# Side-chain swaps in a minibinder against a Mor domain protein

The target is a Mor transcription activator domain-containing protein from Prevotellaceae.

Target sequence: MTIAEFLEKYEAVVKFMDDNHILTHDVKFVPLFNKAKEMIARGEKVAYVTSVLSDEYKITDRTVYALIKRLGTDLK

Starting binder sequence: SNRAQAAATAQIAQDMATDIAGLKKESVDNGDKILLDAVKEAFNKLKILHLLLKGFIEKNKVNVSKEVSDGIKSVDVKIDKLEKEIDAAQ

A model of the two together, with the target as the first chain:
Amino acid sequence: MTIAEFLEKYEAVVKFMDDNHILTHDVKFVPLFNKAKEMIARGEKVAYVTSVLSDEYKITDRTVYALIKRLGTDLK
Amino acid sequence: SNRAQAAATAQIAQDMATDIAGLKKESVDNGDKILLDAVKEAFNKLKILHLLLKGFIEKNKVNVSKEVSDGIKSVDVKIDKLEKEIDAAQ
Repeated sequence: MTIAEFLEKYEAVVKFMDDNHILTHDVKFVPLFNKAKEMIARGEKVAYVTSVLSDEYKITDRTVYALIKRLGTDLK
Repeated sequence: SNRAQAAATAQIAQDMATDIAGLKKESVDNGDKILLDAVKEAFNKLKILHLLLKGFIEKNKVNVSKEVSDGIKSVDVKIDKLEKEIDAAQ
């Protein structure tokens, strides 16, 4: 299978990601998202979770919040 | 329905994982670095799709069939395997 055939076969997935501005580099934040989910499941407050992950990944609290919301977005 | 959407998306993720594994094998067998870079991008899309599927099921409390649940676990295993294989090939 060629890359062109792959992109055609999965066009709906590619279009969904493009329409929702999902960037390939967001995948490096999968560990951040999983840790956020675990901390929230333990009952930790979202504001605390955001602060901890902001310090760990050296990004802003706003960026952490946006990543959690974006990576947790429902399929349409 | 949410159940139908989860099942359809789970099938897409399974198909993607299979196709990406085949492309990875081809890139390694032929020493094709350009193809390997494309495989890495496709793999990132699979990981994102699979994460979104799990989030959808959890947030909407979707009761998926055993077949769908087993398919999701199968993709988890394939993603872990592909991660190691792609890292080793770089």

Nothing here is measured in a laboratory: the structures are computed, and each effect is judged by how a prediction model rates the interface.

## p.Glu41Tyr/p.Phe56Leu

The mutant p.Glu41Tyr/p.Phe56Leu is predicted to be harmful relative to the starting design. On binder helix 2, Glu41 originally grazes target Thr24, and Phe56 rests against target Asp74. One swap adds an aromatic ring and the other removes one, but the mutant cannot be placed reliably on the target, so the cause is unclear.

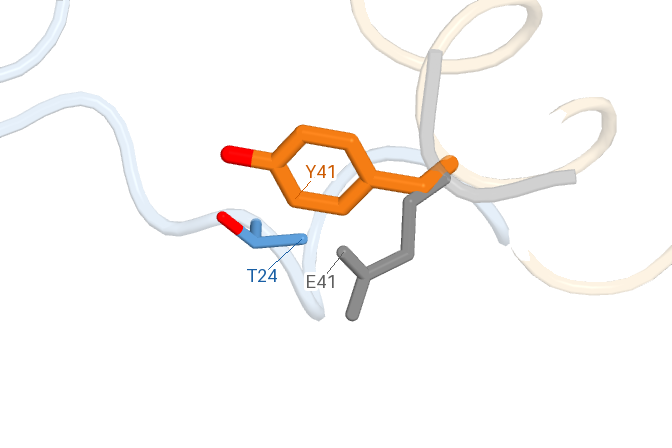
Close-up of p.Glu41Tyr beside target Thr24, with the old side chain gray, the new one orange and the target blue. Only one of the repeated predictions is pictured each time, with dashes for its possible hydrogen bonds; only those that persist from model to model count as bonds in the text.

## p.Gln5Glu/p.Leu23Gly

Together, p.Gln5Glu/p.Leu23Gly are predicted to be very harmful. On binder helix 1, Gln5 hydrogen-bonds to the backbone of target Leu75, while Leu23 lies against target Met1 and Phe6. No dependable complex emerges after the swaps. Glutamate lacks the amide hydrogen-bond donor, and glycine removes a nonpolar side chain and tends to loosen helices, so either could be responsible.

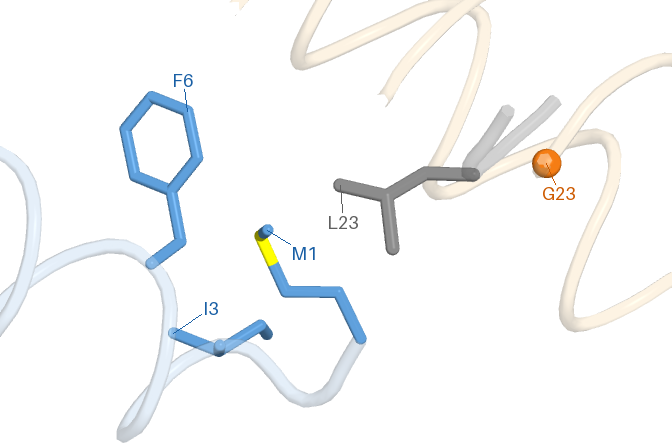
The swap p.Leu23Gly with target Met1, Ile3 and Phe6.

## p.Asp15Trp/p.Leu35Glu

The prediction for p.Asp15Trp/p.Leu35Glu is a very harmful effect. Binder Asp15, on helix 1, touches target Tyr10 and forms a backbone hydrogen bond with it, while Leu35, on helix 2, meets target Ile3. The mutant's placement is uncertain. Tryptophan may crowd the tyrosine, and glutamate probably suits the nonpolar isoleucine poorly.

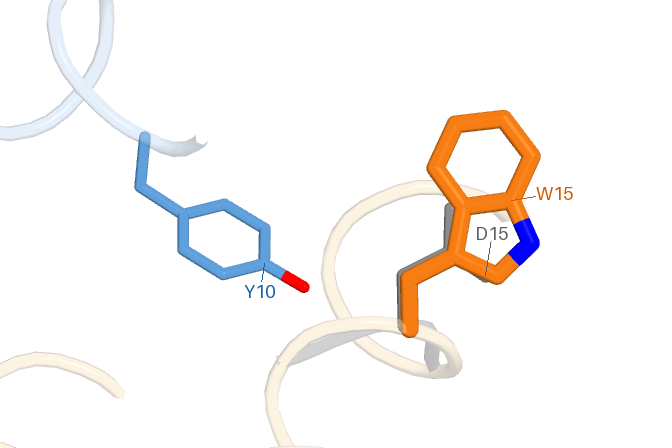
The swap p.Asp15Trp, overlaid on the earlier design's pose, with target Tyr10.

## p.Gln5Lys/p.Asp19His/p.Lys45Arg

The triple mutant p.Gln5Lys/p.Asp19His/p.Lys45Arg is predicted to be very harmful. Binder Asp19, on helix 1, sits among target Met1, Phe6 and Tyr10, forming a salt bridge to target Lys9 and a hydrogen bond to the tyrosine. Histidine lacks its negative charge, a plausible reason why no reliable complex results. However, the other swaps alter residues that meet target Leu75, Val14 and Met17, and may contribute.

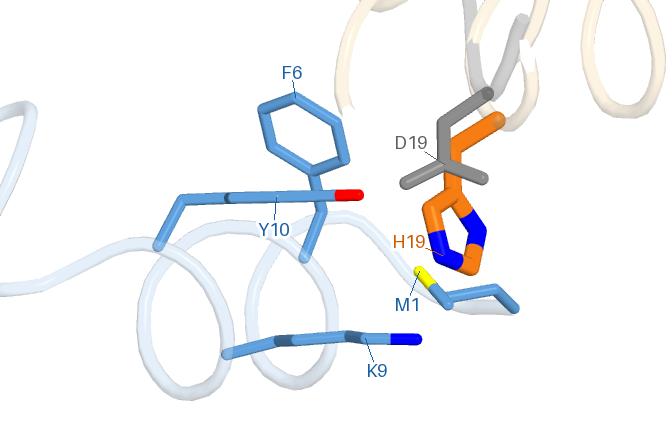
The swap p.Asp19His among target Met1, Phe6, Lys9 and Tyr10.

## p.Glu26Asp/p.Glu41Leu/p.Asn60His

Introducing p.Glu26Asp/p.Glu41Leu/p.Asn60His is predicted to be harmful. The original binder residues only brush target Met1, Thr24 and Asp74, respectively, which does little to explain why the mutant has no clear binding position. Both mutants that replace binder Glu41 have fared worse, though neither isolates it.

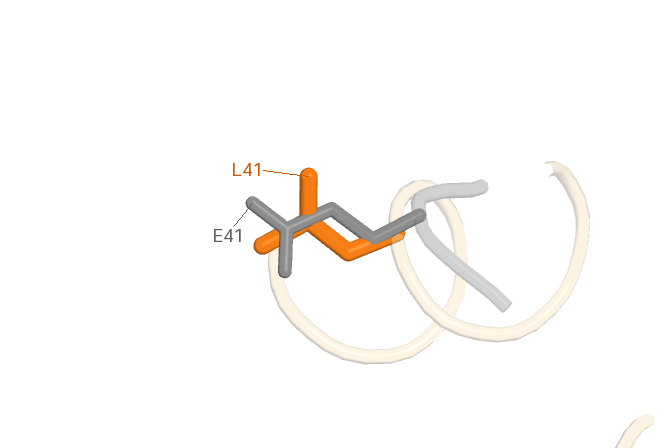
The swap p.Glu41Leu, with no target residue near enough to draw.

## p.Ala42Phe/p.Asn44Leu

The pair p.Ala42Phe/p.Asn44Leu is predicted to be helpful, and both swaps enter the best design so far. On binder helix 2, Ala42 reaches only target Phe6, whereas Phe42 reaches Ile3, Phe6 and Leu7, apparently filling out a hydrophobic patch. Binder Leu44 keeps the asparagine's contact with target Thr24 and trades Val27 for His25. Target Thr24 also gains a hydrogen bond with binder Glu41 and a contact with binder Ile48.

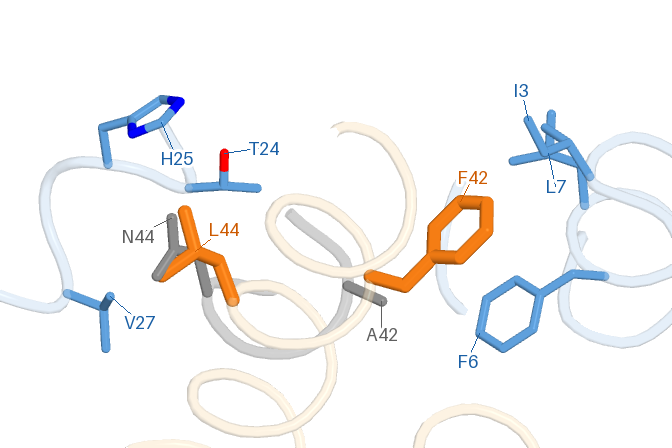
The swaps p.Ala42Phe/p.Asn44Leu with target Ile3, Phe6, Leu7, Thr24, His25 and Val27.

## p.Phe42Met/p.Leu52Met

Against the best design so far, p.Phe42Met/p.Leu52Met is predicted to be harmful. Binder Phe42 covers target Ile3, Phe6 and Leu7, and Leu52, further along helix 2, touches target Leu75. The mutant's contacts cannot be assigned with confidence. Methionine is nonpolar but flexible, so shape may matter at one or both sites.

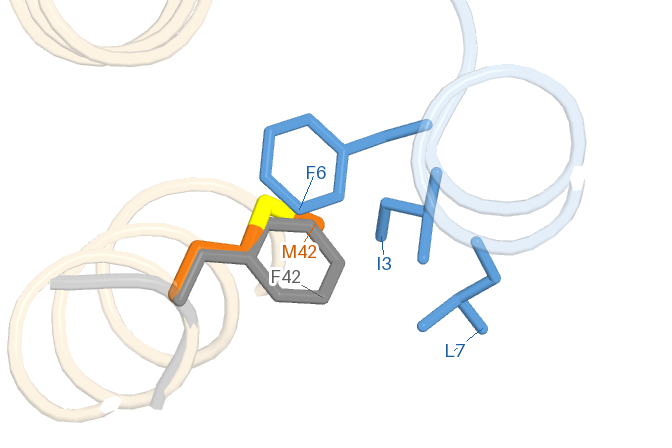
The swap p.Phe42Met with target Ile3, Phe6 and Leu7.

## p.Asp15Ala/p.Met16Asn/p.Glu41Asp

Combining p.Asp15Ala/p.Met16Asn/p.Glu41Asp is predicted to be very harmful. Binder Asp15 and Met16 both engage target Tyr10, and the methionine also lies against target Phe6 and Val13. Binder Glu41 hydrogen-bonds to target Thr24 and His25. No trustworthy complex is available to inspect, but polar asparagine probably suits the hydrophobic surface badly, and aspartate may be too short for the two hydrogen bonds.

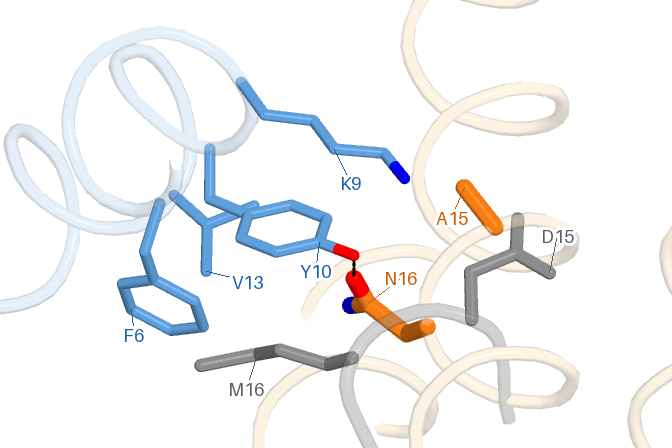
The swaps p.Asp15Ala/p.Met16Asn with target Phe6, Lys9, Tyr10 and Val13.

## p.Leu23Val/p.Leu52Met

For p.Leu23Val/p.Leu52Met, the predicted effect is harmful. At binder position 23, the shorter valine keeps target Met1 but loses Phe6. At position 52, methionine touches target Phe16 where leucine touches Leu75. Reduced reach could explain the decline, but p.Leu52Met now appears in two harmful mutants and is also suspect.

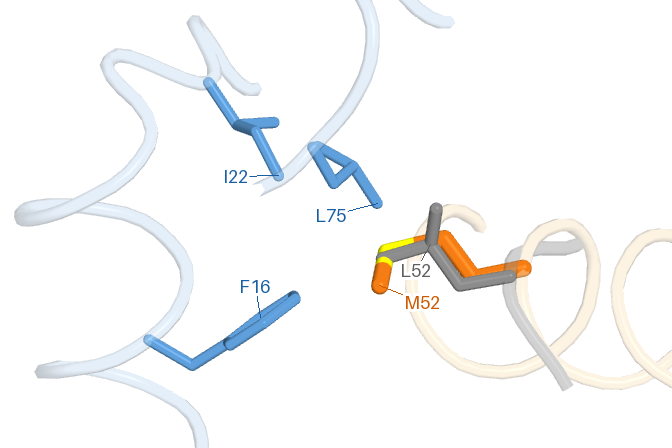
The swap p.Leu52Met with target Phe16, Ile22 and Leu75.

## p.Leu23Ile/p.Phe42His/p.Lys59Val

The mutant p.Leu23Ile/p.Phe42His/p.Lys59Val is predicted to be very harmful. Beforehand, binder Leu23 and Phe42 share target Phe6, while Lys59 only skims target Asp74. Afterwards, the binder has no well-defined placement. Histidine's polar ring probably fits the hydrophobic patch poorly, and isoleucine's branching near the backbone may add to the cost.

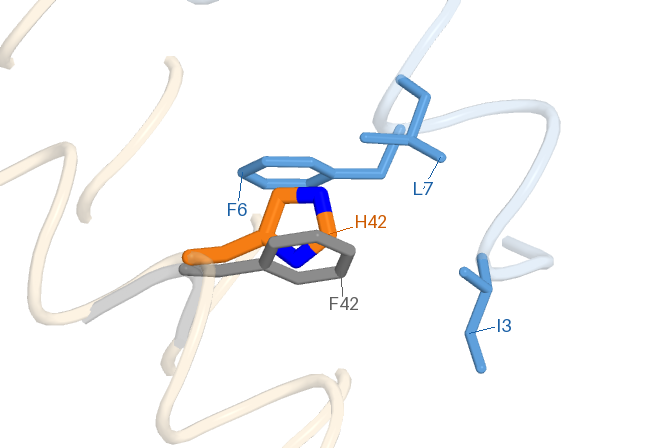
The swap p.Phe42His, overlaid on the earlier design's pose, with target Ile3, Phe6 and Leu7.

## p.Lys47His/p.Leu51Met

The swaps p.Lys47His/p.Leu51Met are predicted to be harmless, leaving the design essentially unchanged, and are not kept. On binder helix 2, His47 touches target Val27 as lysine does. Binder Met51 settles against target Val27 and Val30, which leucine only grazes. Closer packing here seems to add little.

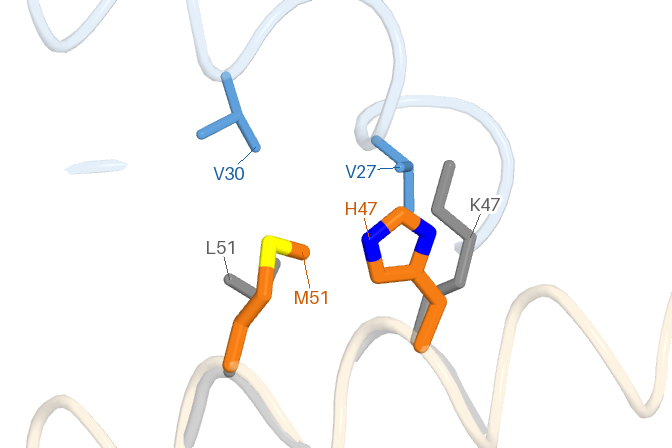
The swaps p.Lys47His/p.Leu51Met with target Val27 and Val30.

## p.Leu44Asn/p.Lys47Met

Making p.Leu44Asn/p.Lys47Met is predicted to be neutral, so the best design so far stands. Binder Asn44 regains target Val27 in place of His25, while Met47 scarcely reaches that valine. Binder Glu41 loses its hydrogen bond to target His25, but binder Thr9, Leu53 and Phe56 pick up target Leu75. The tolerated reversal suggests that Phe42 matters more to the earlier gain, although p.Lys47Met clouds the comparison.

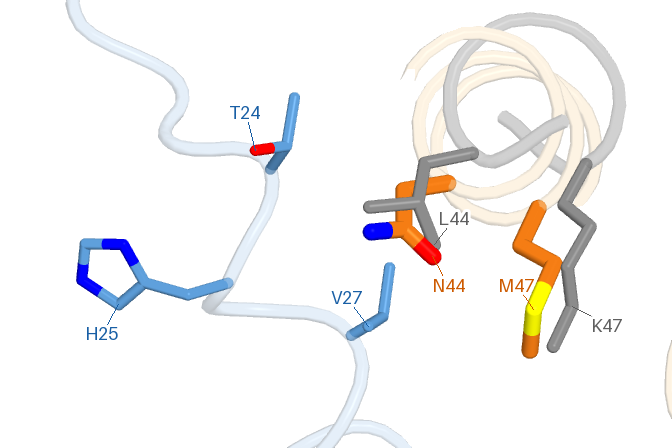
The swaps p.Leu44Asn/p.Lys47Met with target Thr24, His25 and Val27.

## p.Lys24Phe/p.Lys45Ile

The mutant p.Lys24Phe/p.Lys45Ile is predicted to be helpful and becomes the best design so far. Binder position 24, on helix 1, has no lasting target contact with either side chain. On helix 2, Lys45 touches target Val14 and Met17, and Ile45 keeps only Met17. Removing a charge from these nonpolar surroundings may help, though neither swap is tested alone. Elsewhere, binder Glu41 gains packing against target His25, Asp15 loses packing against target Tyr10, and Leu23 loses target Phe6.

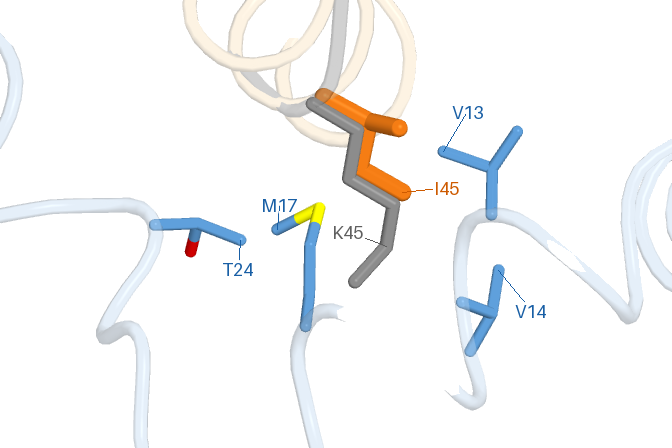
The swap p.Lys45Ile with target Val13, Val14, Met17 and Thr24.

## p.Lys40Ala/p.Lys47Met/p.Glu58Lys

Together, p.Lys40Ala/p.Lys47Met/p.Glu58Lys are predicted to be very harmful. On binder helix 2, Lys40 and Glu58 have no persistent target partner at this stage, and Lys47 only brushes target Val27. These contacts do not explain the loss of a reliable complex. Every swap removes or reverses a charge, so an electrostatic cause is possible.

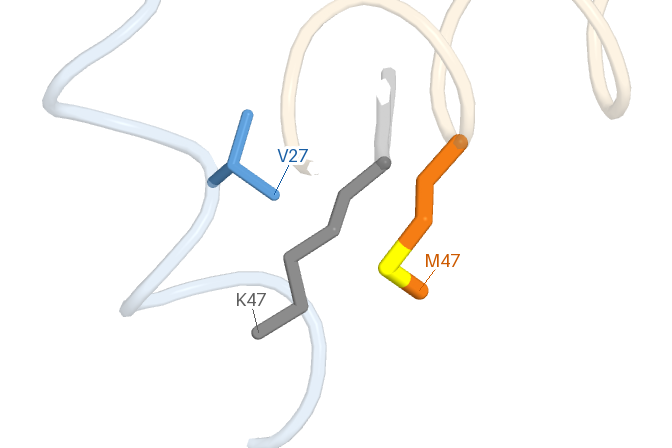
The swap p.Lys47Met with target Val27.

## p.Glu26Lys/p.His50Asn/p.Val64Pro

Introducing p.Glu26Lys/p.His50Asn/p.Val64Pro is predicted to be helpful, and all three swaps are carried forward. Binder position 26, on helix 1, grazes target Met1 before and after. Positions 50, on helix 2, and 64, in a loop, make no consistent target contact. Binder Leu23 does recover target Phe6, so the benefit may be indirect, but the swapped residues' own contacts do not account for it.

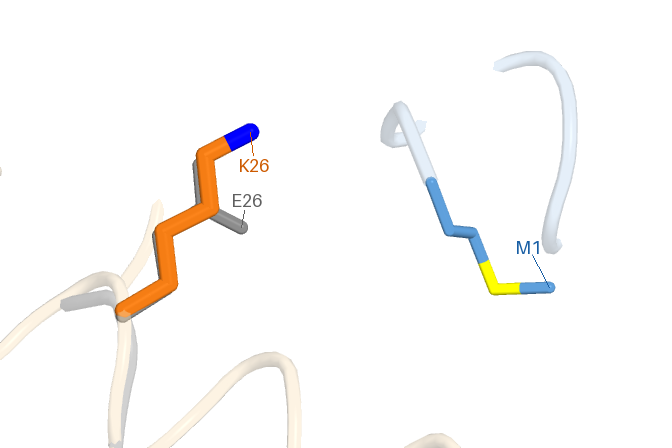
The swap p.Glu26Lys with target Met1.

## p.Ile12Val/p.Val75Leu

The pair p.Ile12Val/p.Val75Leu is predicted to be harmless but brings no gain and is dropped. On binder helix 1, Val12 retains isoleucine's contact with target Tyr10, suggesting that a smaller nonpolar group suffices. Binder position 75, on helix 3, does not steadily engage the target in either form.

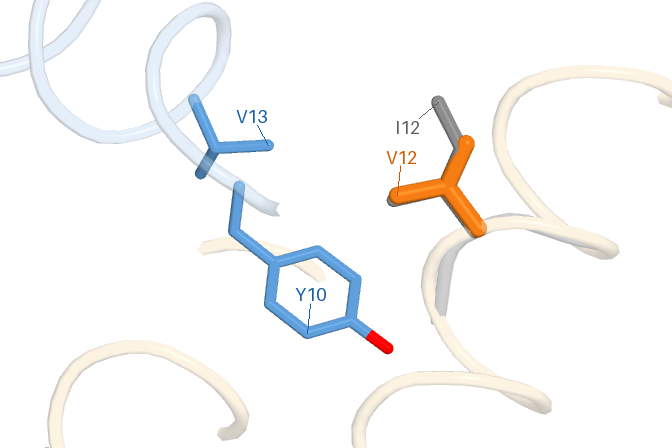
The swap p.Ile12Val with target Tyr10 and Val13.

## p.Lys61Asn/p.Val77Pro

For p.Lys61Asn/p.Val77Pro, the predicted effect is neutral, and neither swap is retained. Binder positions 61, in a loop, and 77, on helix 3, lack stable target contacts before and after. Proline usually disrupts helices, so an unchanged interface prediction does not establish that the fold is equally stable.

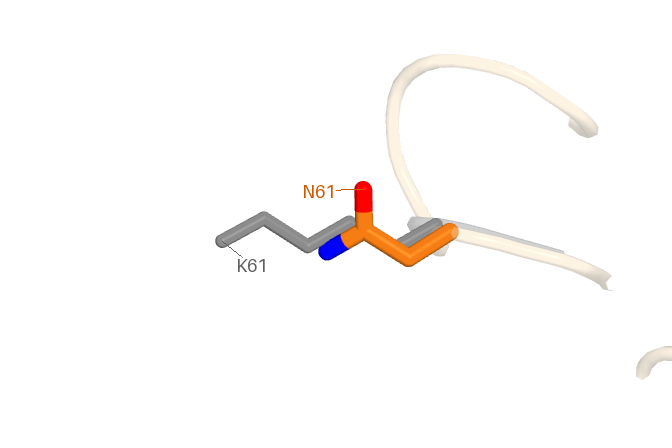
The swap p.Lys61Asn, with no target residue near enough to draw.

## Final design and interface preferences

The best design overall carries p.Lys24Phe/p.Glu26Lys/p.Ala42Phe/p.Asn44Leu/p.Lys45Ile/p.His50Asn/p.Val64Pro. Its interface is modelled with confidence and is predicted to be far better than that of the starting design.

Final binder sequence: SNRAQAAATAQIAQDMATDIAGLFKKSVDNGDKILLDAVKEFFLILKILNLLLKGFIEKNKVNPSKEVSDGIKSVDVKIDKLEKEIDAAQ

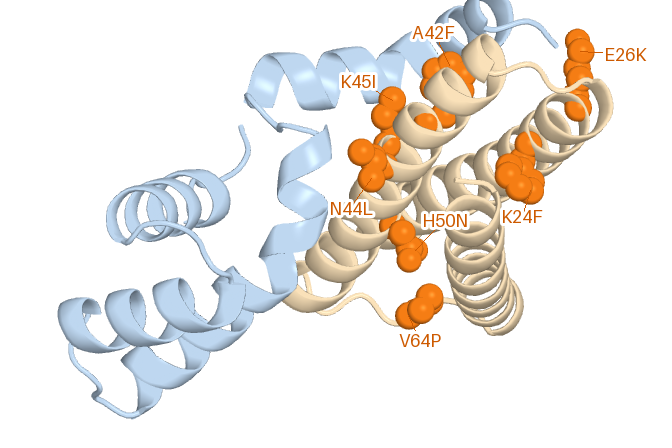
The final complex, with the target pale blue, the binder pale orange and side chains that differ from the start as orange spheres.

The predictions favor a largely hydrophobic face spanning two binder helices. Helix 1 places Ile12 (or valine), Met16, Ile20 and Leu23 across target Met1, Phe6, Tyr10 and Val13. Helix 2 sets a large nonpolar ring, Phe42, on target Ile3, Phe6 and Leu7, with binder Leu35 and Ala38 also meeting Ile3. Aliphatic binder residues Ile45, Ile48, Leu49 and Leu52 extend the face over target Val13, Phe16, Met17, Ile22, Val27 and Leu75. Two acidic binder side chains supply polar anchors: Asp19 for target Lys9 and Tyr10, and Glu41 for target Thr24 and His25. Binder position 44 appears to accept leucine or asparagine.

The predictions argue against polar replacements at binder positions 16, 35 and 42, methionine at 42 or 52, shortening or reshaping Leu23, and replacing Asp15, Asp19 or Glu41. Because every mutant combines swaps, each of these preferences remains an inference.